# Editing a nanobody against a winged helix-turn-helix domain

The target is a winged helix-turn-helix domain-containing protein from Oceanospirillaceae.

Target sequence: MKGMKHPNTSTAQRERFLTSLESAGGRGISTLEARNLLDILHPSGRIKELREQGYEITTIWSREQTATREHRVARYVLISESDCDAC

Starting nanobody, numbered sequentially along the chain: QVQLQESGGGSVQPGGSLTLSCAASGYGYIIGSMGWFRQAPGKENEGVAAINYGGDRITYADSVKGRFTISRDNAKDTVYLRMNSLKPEDTAIYYCASLSRSRTTGRYGLYWGQGTQVTVSS

Folding the sequences together gives this model.
Amino acid sequence: MKGMKHPNTSTAQRERFLTSLESAGGRGISTLEARNLLDILHPSGRIKELREQGYEITTIWSREQTATREHRVARYVLISESDCDAC
Amino acid sequence: QVQLQESGGGSVQPGGSLTLSCAASGYGYIIGSMGWFRQAPGKENEGVAAINYGGDRITYADSVKGRFTISRDNAKDTVYLRMNSLKPEDTAIYYCASLSRSRTTGRYGLYWGQGTQVTVSS
Repeated sequence: MKGMKHPNTSTAQRERFLTSLESAGGRGISTLEARNLLDILHPSGRIKELREQGYEITTIWSREQTATREHRVARYVLISESDCDAC
Repeated sequence: QVQLQESGGGSVQPGGSLTLSCAASGYGYIIGSMGWFRQAPGKENEGVAAINYGGDRITYADSVKGRFTISRDNAKDTVYLRMNSLKPEDTAIYYCASLSRSRTTGRYGLYWGQGTQVTVSS
């Protein structure tokens, strides 16, 4: 029982994603980070479920304007009350 | 809190080699998956390589396969990126990132280093 092993049910993925979004703050978490580091194959589906649960999550899209191939990468940012209180 | 410190960046000629290191520290945390991401001027942050805690799940971007090798030393909570056959398009700020879990609460968090510059030019 060494190192980090985690269950990978959709519930476990959402919990992991949510607390990681909290830690990431305004930087957010990209689709690539979610897949490669959080072991979440379909991040957009987990985000949809979190939104349905009432979490306010903004999607920032980025486009490869100089790339020979179009890739759109989503970055997800959790909006919290403390982030807005200082606005 | 988990802190990540990158090192090993610098300037090299095309075809050269560099090894990046990233040491993770955080009393009361388990350091899990680690990875390297990069951002070139005017481009998206992109994934370069990632490795799980056991070292048995490794991912590379297609653009670096065969040239870059990720490895880790769990006794030091350190991840390495050996970069061979470097090209000008590899020029970027390279960021280390880590998934970590609090031993006290069990909550996961994702943390990043400040980045290290890699410049490949003739």

Every structure here is a computer model, and every effect on binding is a prediction from scoring those modelled interfaces, not a measurement.

## R101K + G109Y

The starting nanobody is the first baseline. Both edits fall in its CDR3 loop. Arg101 makes slight contact with the target's Met4 and Lys5, while Gly109 grazes the target's Ser20 and Ser23. One edit keeps a positive charge; the other puts a large aromatic ring where there was no side chain at all.

Should R101K + G109Y go into the affinity-maturation round?

Result: No; the pair is predicted to undermine binding severely. The model no longer places the mutant on the target with confidence, so there are no new contacts to read. A likely reason is the bulk of tyrosine at a spot that had held only glycine, but the two edits are not separated here.

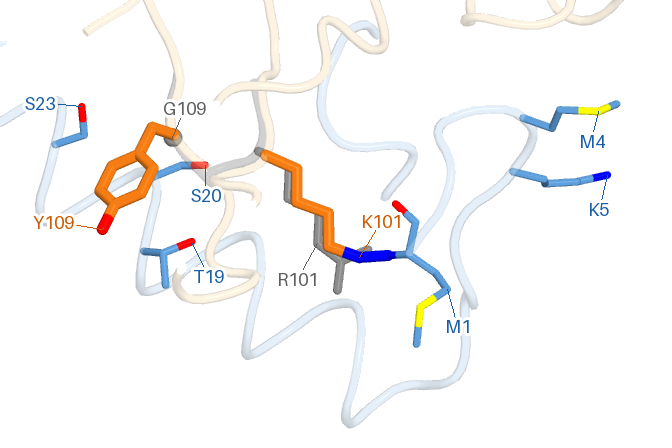
Close-up of R101K + G109Y, with the old side chains in gray, the new ones in orange and target residues including Lys5, Ser20 and Ser23 in blue. The close-ups each come from a single predicted structure, whose polar contacts are dashed; the text counts only contacts that most of the models share.

## S33L

Ser33 sits in CDR1 and packs against the target's Leu37. Leucine is larger and fully hydrophobic, so on paper it could offer Leu37 a greasier partner.

How does S33L alter the way the binder recognises the target?

Result: Recognition is predicted to worsen greatly. The modelled complex loses its well-defined arrangement, and no replacement contacts can be trusted. As a single edit, this one carries the whole effect. The probable cause is size: the space beside Leu37 seems to suit a small side chain better than a bulky one.

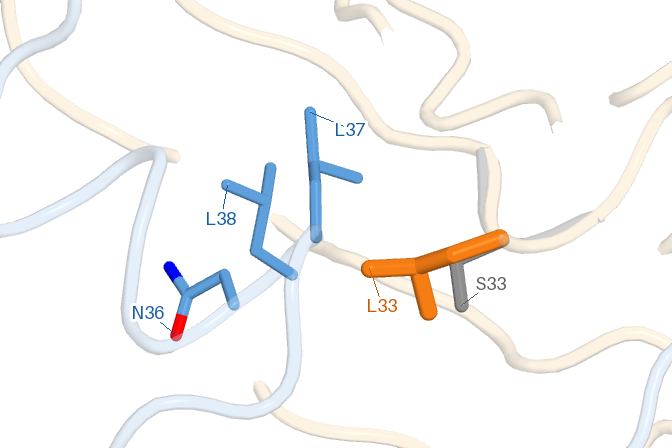
Close-up of S33L, laid onto the earlier design's pose, near the target's Asn36, Leu37 and Leu38.

## R101K + R107K

Here R101K returns with a different partner. Arg107, also in CDR3, packs on the target's Thr19 and forms a salt bridge with its Glu22. Lysine keeps the positive charge at both positions, on a differently shaped side chain.

Would the R101K + R107K mutant bind the target better or worse than the baseline?

Result: Neither; the prediction is about the same. Lys107 still packs on Thr19, but its salt bridge with Glu22 is gone, and Lys101 holds no steady contact. The Glu22 bridge therefore seems to add little to the predicted binding. The result also makes R101K a less likely culprit in the first mutant, and G109Y a more likely one.

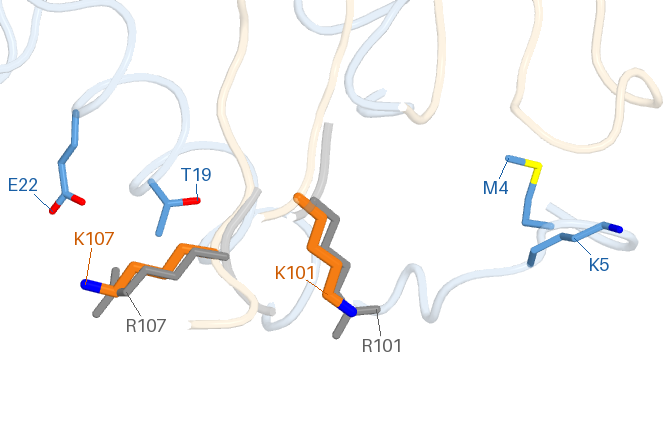
Close-up of R101K + R107K, with the target's Met4, Lys5, Thr19 and Glu22.

## M34S

Met34, in CDR1, makes only light contact with the target's Leu37. Serine is shorter and polar, so this edit trades away hydrophobic surface.

Should M34S go into the affinity-maturation round?

Result: Optional; predicted binding seems unaffected. Ser34 grazes Leu37 just as the methionine did. Elsewhere, the binder's Leu99 stops packing on Leu37, without visible cost to the prediction. Met34 probably contributes too little direct contact for its loss to matter.

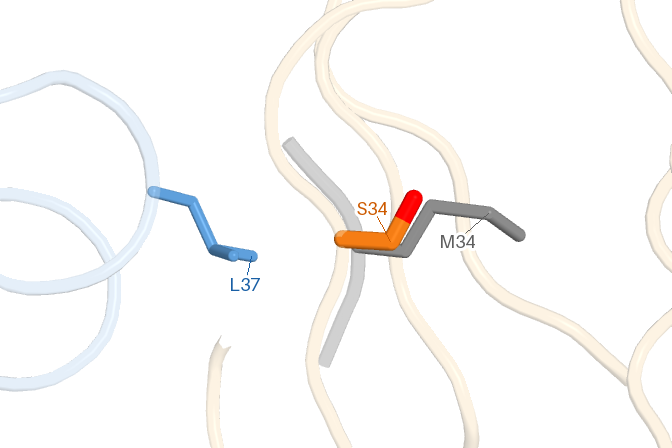
Close-up of M34S beside the target's Leu37.

## G32Y + A50L

Gly32, in CDR1, lightly touches the target's Met4. Ala50, in CDR2, packs on the target's Asn36. Both edits replace a tiny residue with a much larger one.

How does G32Y + A50L alter the way the binder recognises the target?

Result: Recognition is predicted to worsen greatly. The model cannot settle on a reliable placement, so the fate of the old contacts is unclear. Crowding is the natural suspicion, since both edits add considerable bulk, though either one could be responsible.

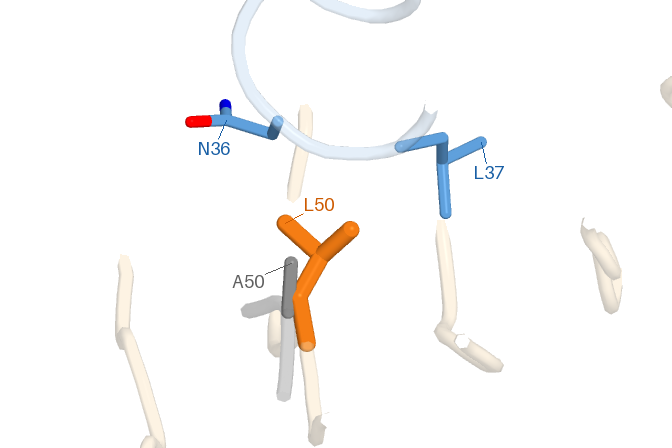
Close-up of A50L near the target's Asn36 and Leu37.

## I31E + G35E

Both positions are in CDR1. Ile31 brushes the target's Met4, and Gly35 brushes its Leu37. Each edit introduces a negatively charged glutamate.

Would the I31E + G35E mutant bind the target better or worse than the baseline?

Result: Much worse than the baseline, according to the prediction. No dependable interface survives in the model. Glutamate is a poor match for hydrophobic neighbors such as Met4 and Leu37, which may explain the drop, but the pair cannot be split into separate effects.

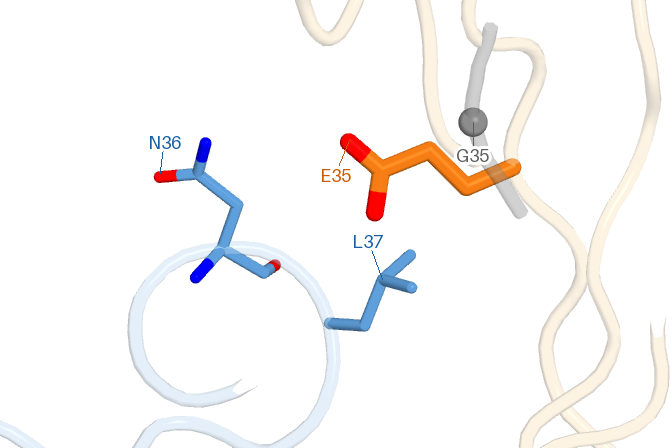
Close-up of G35E near the target's Asn36 and Leu37.

## R57Y + S100N

Arg57, in CDR2, lies close to the target's Arg35, Asn36 and Asp39, touching each only lightly. Ser100, in CDR3, makes slight contact with the target's Met4. The first edit swaps a positive charge for an aromatic ring; the second makes a polar residue somewhat larger.

Should R57Y + S100N go into the affinity-maturation round?

Result: No; the pair is predicted to weaken binding. Tyr57 now packs on Met4, Asn100 has no steady contact, and the binder's Leu99 no longer packs on Leu37. One plausible reason is that tyrosine lacks the positive charge arginine can offer Asp39. The share due to S100N remains unknown.

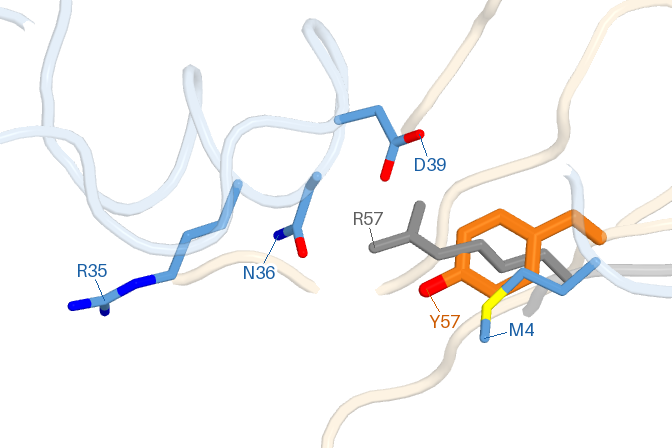
Close-up of R57Y, with the target's Met4, Arg35, Asn36 and Asp39.

## Y53F + L99P

Tyr53, in CDR2, packs on the target's Gly3. Leu99, in CDR3, packs on a hydrophobic group: the target's Met4, Leu37 and Leu38. Phenylalanine merely removes tyrosine's hydroxyl, whereas proline changes both the side chain and the flexibility of the backbone.

How does Y53F + L99P alter the way the binder recognises the target?

Result: Recognition is predicted to worsen greatly. The modelled interface becomes too uncertain to interpret. Proline is the more drastic change, since it is smaller than leucine and stiffens the loop, so it is the likelier source of trouble. That remains an inference, because Y53F came with it.

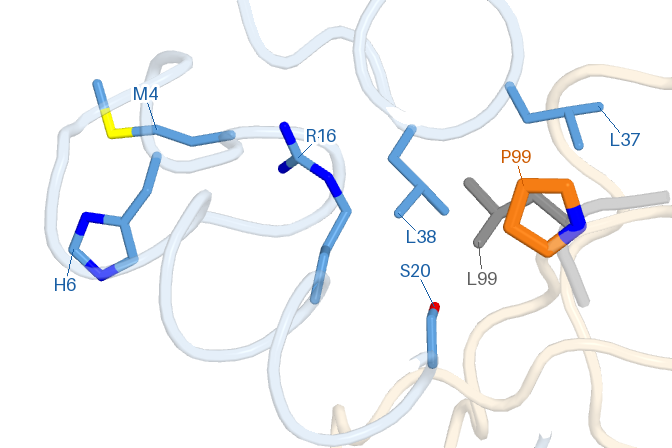
Close-up of L99P, with the target's Met4, Leu37 and Leu38 among the residues drawn.

## A50T

This edit returns to position 50 in CDR2, where Ala50 packs on the target's Asn36. Threonine is modestly larger than alanine and carries both a methyl and a hydroxyl group.

Would the A50T mutant bind the target better or worse than the baseline?

Result: Better than the baseline, by prediction, so A50T is carried forward. Thr50 keeps the contact with Asn36 and adds packing on Leu37, even as the binder's Leu99 gives up its own contact with Leu37. A side chain of intermediate size probably reaches more of the target without the bulk of leucine.

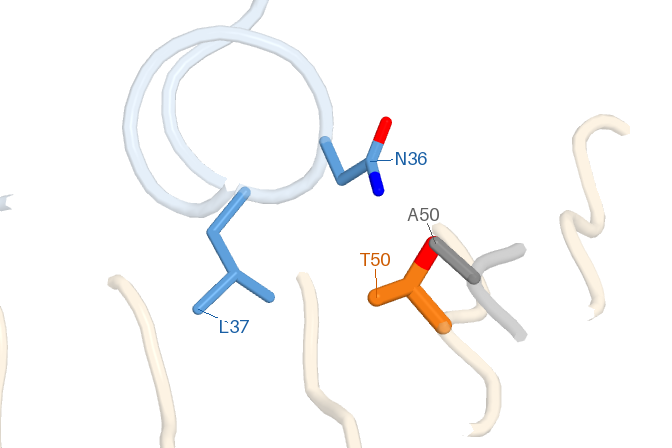
Close-up of A50T against the target's Asn36 and Leu37.

## R107H + G109Y

The baseline now carries Thr50. In its CDR3, Arg107 packs on the target's Thr19 and bridges to Glu22, while Gly109 lightly touches Thr19, Ser20 and Ser23. Histidine is shorter than arginine and less reliably charged; tyrosine again replaces glycine.

Should R107H + G109Y go into the affinity-maturation round?

Result: No; the pair is predicted to undermine binding severely. Once more the model finds no trustworthy placement. G109Y is now part of two large predicted losses with different partners, which strengthens the suspicion that bulk is unwelcome at 109. R107H may still contribute.

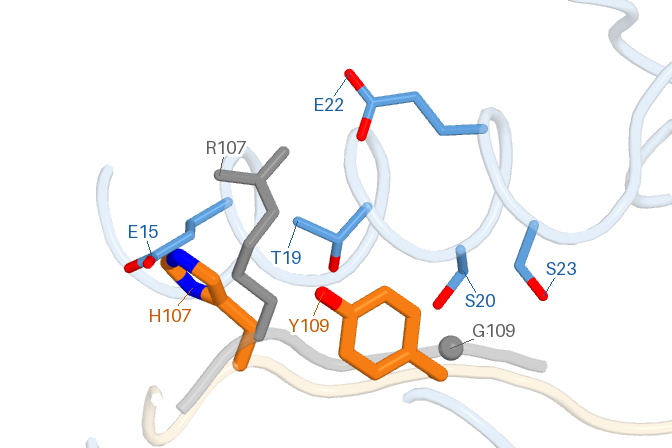
Close-up of R107H + G109Y, with the target's Thr19, Ser20, Glu22 and Ser23.

## G32V + G54D

Gly32, in CDR1, brushes the target's Met4. Gly54, in CDR2, has no steady contact. Valine adds a compact hydrophobic side chain, and aspartate adds a negative charge.

How does G32V + G54D alter the way the binder recognises the target?

Result: Recognition is predicted to improve, and both edits join the baseline. Val32 makes light contact with Met4 and His6, while Asp54 forms a salt bridge with the target's Lys5. The new pairing of opposite charges is the clearest likely reason, but the gain belongs to the pair until each edit is tried alone.

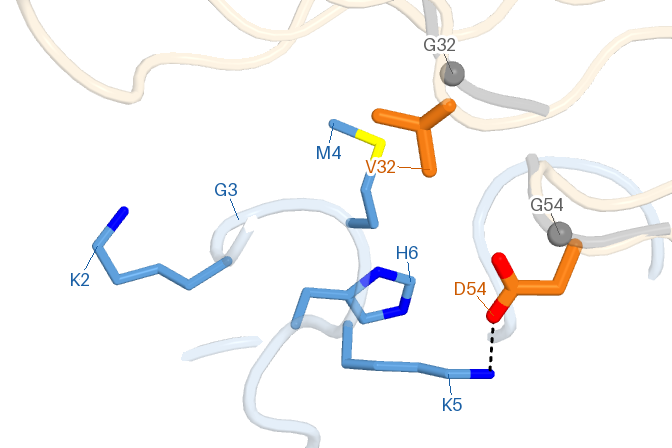
Close-up of G32V + G54D, with the target's Met4, Lys5 and His6 among the residues drawn.

## T50A + R103L

T50A reverses an edit already in the baseline, where Thr50 packs on the target's Asn36 and Leu37. Arg103, in CDR3, has no steady contact, and leucine would replace its charge with a hydrophobic side chain.

Would the T50A + R103L mutant bind the target better or worse than the baseline?

Result: Much worse than the baseline, in the prediction. Ala50 keeps Asn36 but loses Leu37, and Leu103 touches nothing steadily. Contacts also vanish elsewhere: the binder's Asn45 loses its hydrogen bond to Glu33, Thr59 its packing on Asn36, and Tyr111 its packing on Ser23. Losing threonine's extra reach probably hurts, but the contacts do not show what R103L adds to the fall.

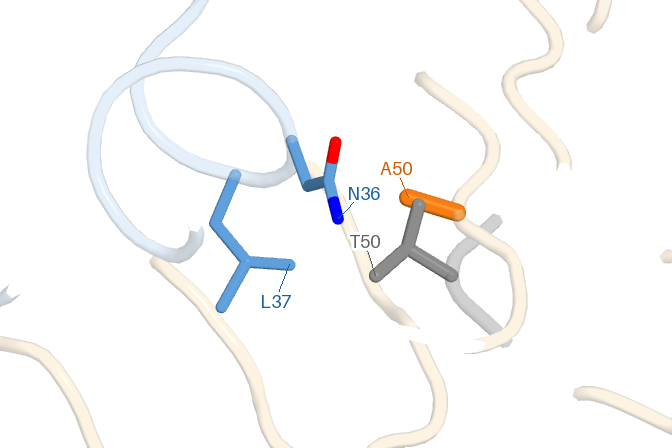
Close-up of T50A beside the target's Asn36 and Leu37.

## V32F + D54E

Val32 lightly touches the target's Met4 and His6, and Asp54 holds its salt bridge with Lys5. Phenylalanine is bigger and aromatic; glutamate keeps aspartate's charge on a longer side chain.

Should V32F + D54E go into the affinity-maturation round?

Result: No; the pair is predicted to weaken binding. Phe32 packs on Met4, and the side chain of Glu54 hydrogen-bonds to Met4's backbone, but the Lys5 salt bridge disappears. The binder's Ser33 gains packing on Leu37, while Arg57 loses its packing on Asp39. The lost charge pairing is a reasonable explanation, with the contribution of V32F unresolved.

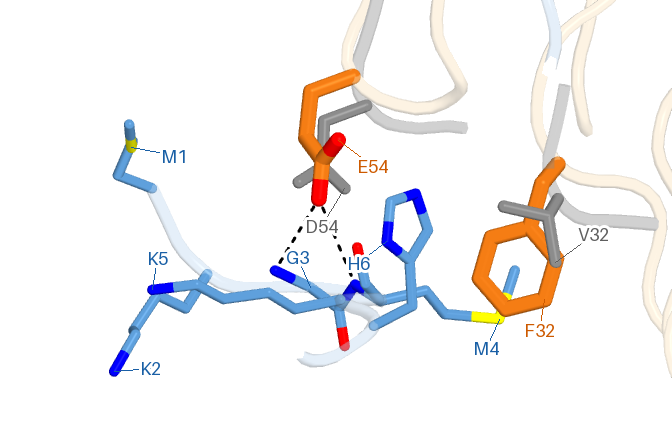
Close-up of V32F + D54E, with the target's Met4, Lys5 and His6 among the residues drawn.

## S33G + Y108W

In the baseline, the side chain of Ser33 hydrogen-bonds to the backbone of the target's Leu37. Tyr108, in CDR3, packs on the target's His6 and Arg16, and its backbone hydrogen-bonds to Thr19. Glycine removes the serine side chain; tryptophan enlarges the aromatic one.

How does S33G + Y108W alter the way the binder recognises the target?

Result: Recognition is predicted to worsen greatly. Trp108 retains all of Tyr108's listed contacts, whereas Gly33 only grazes Leu37. The missing serine hydrogen bond is thus the most visible loss, though Y108W cannot be cleared.

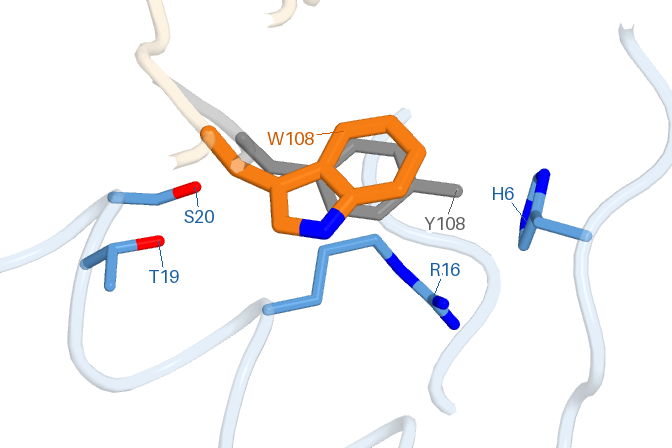
Close-up of Y108W, with the target's His6, Arg16, Thr19 and Ser20.

## R107T

Arg107 still packs on the target's Thr19 and bridges to Glu22. Threonine is much shorter and uncharged, so this edit tests the position alone.

Would the R107T mutant bind the target better or worse than the baseline?

Result: Neither; predicted binding is about the same. Thr107 keeps only a faint contact with Thr19, and the salt bridge is absent. As with lysine earlier, losing the Glu22 bridge appears to cost little, perhaps because the rest of the interface carries most of the predicted binding.

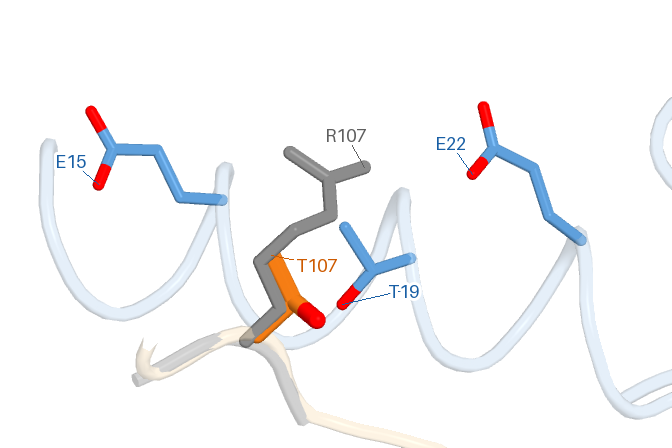
Close-up of R107T, with the target's Glu15, Thr19 and Glu22.

## M34I + L99I

Met34 lightly touches the target's Leu37, and Leu99 packs on Leu38. Both edits stay hydrophobic but introduce isoleucine, which branches close to the backbone.

Should M34I + L99I go into the affinity-maturation round?

Result: No; the pair is predicted to undermine binding severely. Ile34 still grazes Leu37, and Ile99 packs on both Leu37 and Leu38. Nearby, however, the binder's Leu110 stops packing on those two leucines, and Tyr111 leaves Ser23. The altered side-chain shape may disturb its neighbors, but which edit does so is unclear.

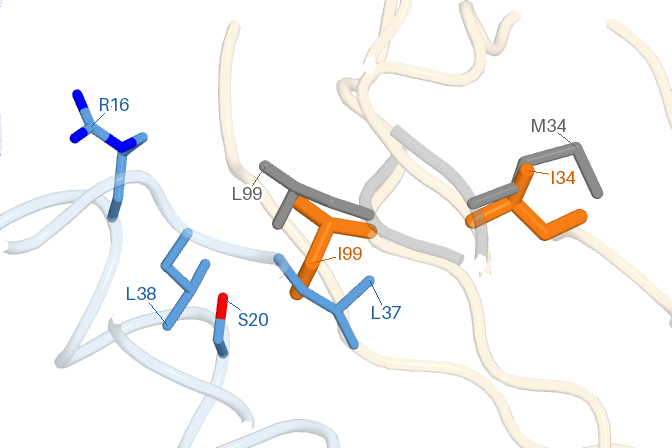
Close-up of M34I + L99I, with the target's Arg16, Ser20, Leu37 and Leu38.

## The leading design

The best design overall carries G32V, A50T and G54D. It is predicted to be far better than the starting nanobody, though its modelled interface earns only moderate confidence.

Final sequence: QVQLQESGGGSVQPGGSLTLSCAASGYGYIIVSMGWFRQAPGKENEGVATINYDGDRITYADSVKGRFTISRDNAKDTVYLRMNSLKPEDTAIYYCASLSRSRTTGRYGLYWGQGTQVTVSS

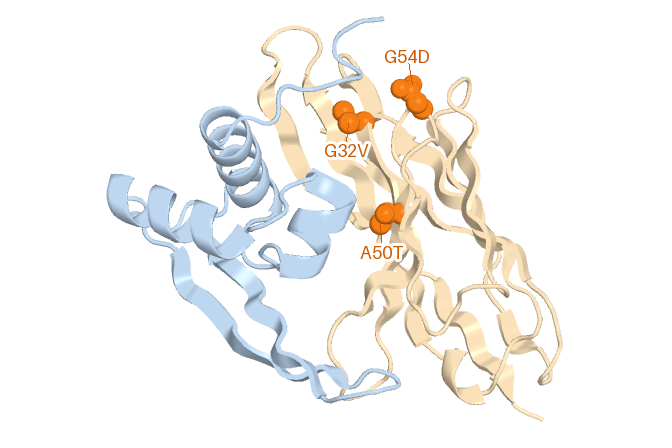
The whole final complex, with the target in pale blue, the binder in pale orange and the side chains that differ from the start as orange spheres.

## What this target wants from a binder

The predictions favor a close fit around the target's Leu37 and Leu38. Position 33 wants a small polar serine: leucine alone fails badly, and glycine does so alongside another edit. Position 50 favors threonine, with alanine weaker and leucine suspect. Leucine looks best at 99, where proline and isoleucine both appear in poor pairs. Leu110 also packs here, but was never edited.

Near the target's Lys5, a negative charge helps, and aspartate at 54 looks better than glutamate, though both were tested in pairs. At 32, compact valine belongs to a winning pair, while the larger tyrosine and phenylalanine belong to losing ones. Arginine at 57 seems worth keeping close to Asp39.

Around the target's Thr19 and Ser23, glycine at 109 looks important, since tyrosine there accompanies two collapses. Position 107 is forgiving: neither lysine nor threonine changes much, so its salt bridge with Glu22 is not a priority. Above all, the predictions advise against forcing bulk into tight spots, placing glutamate at 31 and 35 together, or judging an edit only by the contacts it gains.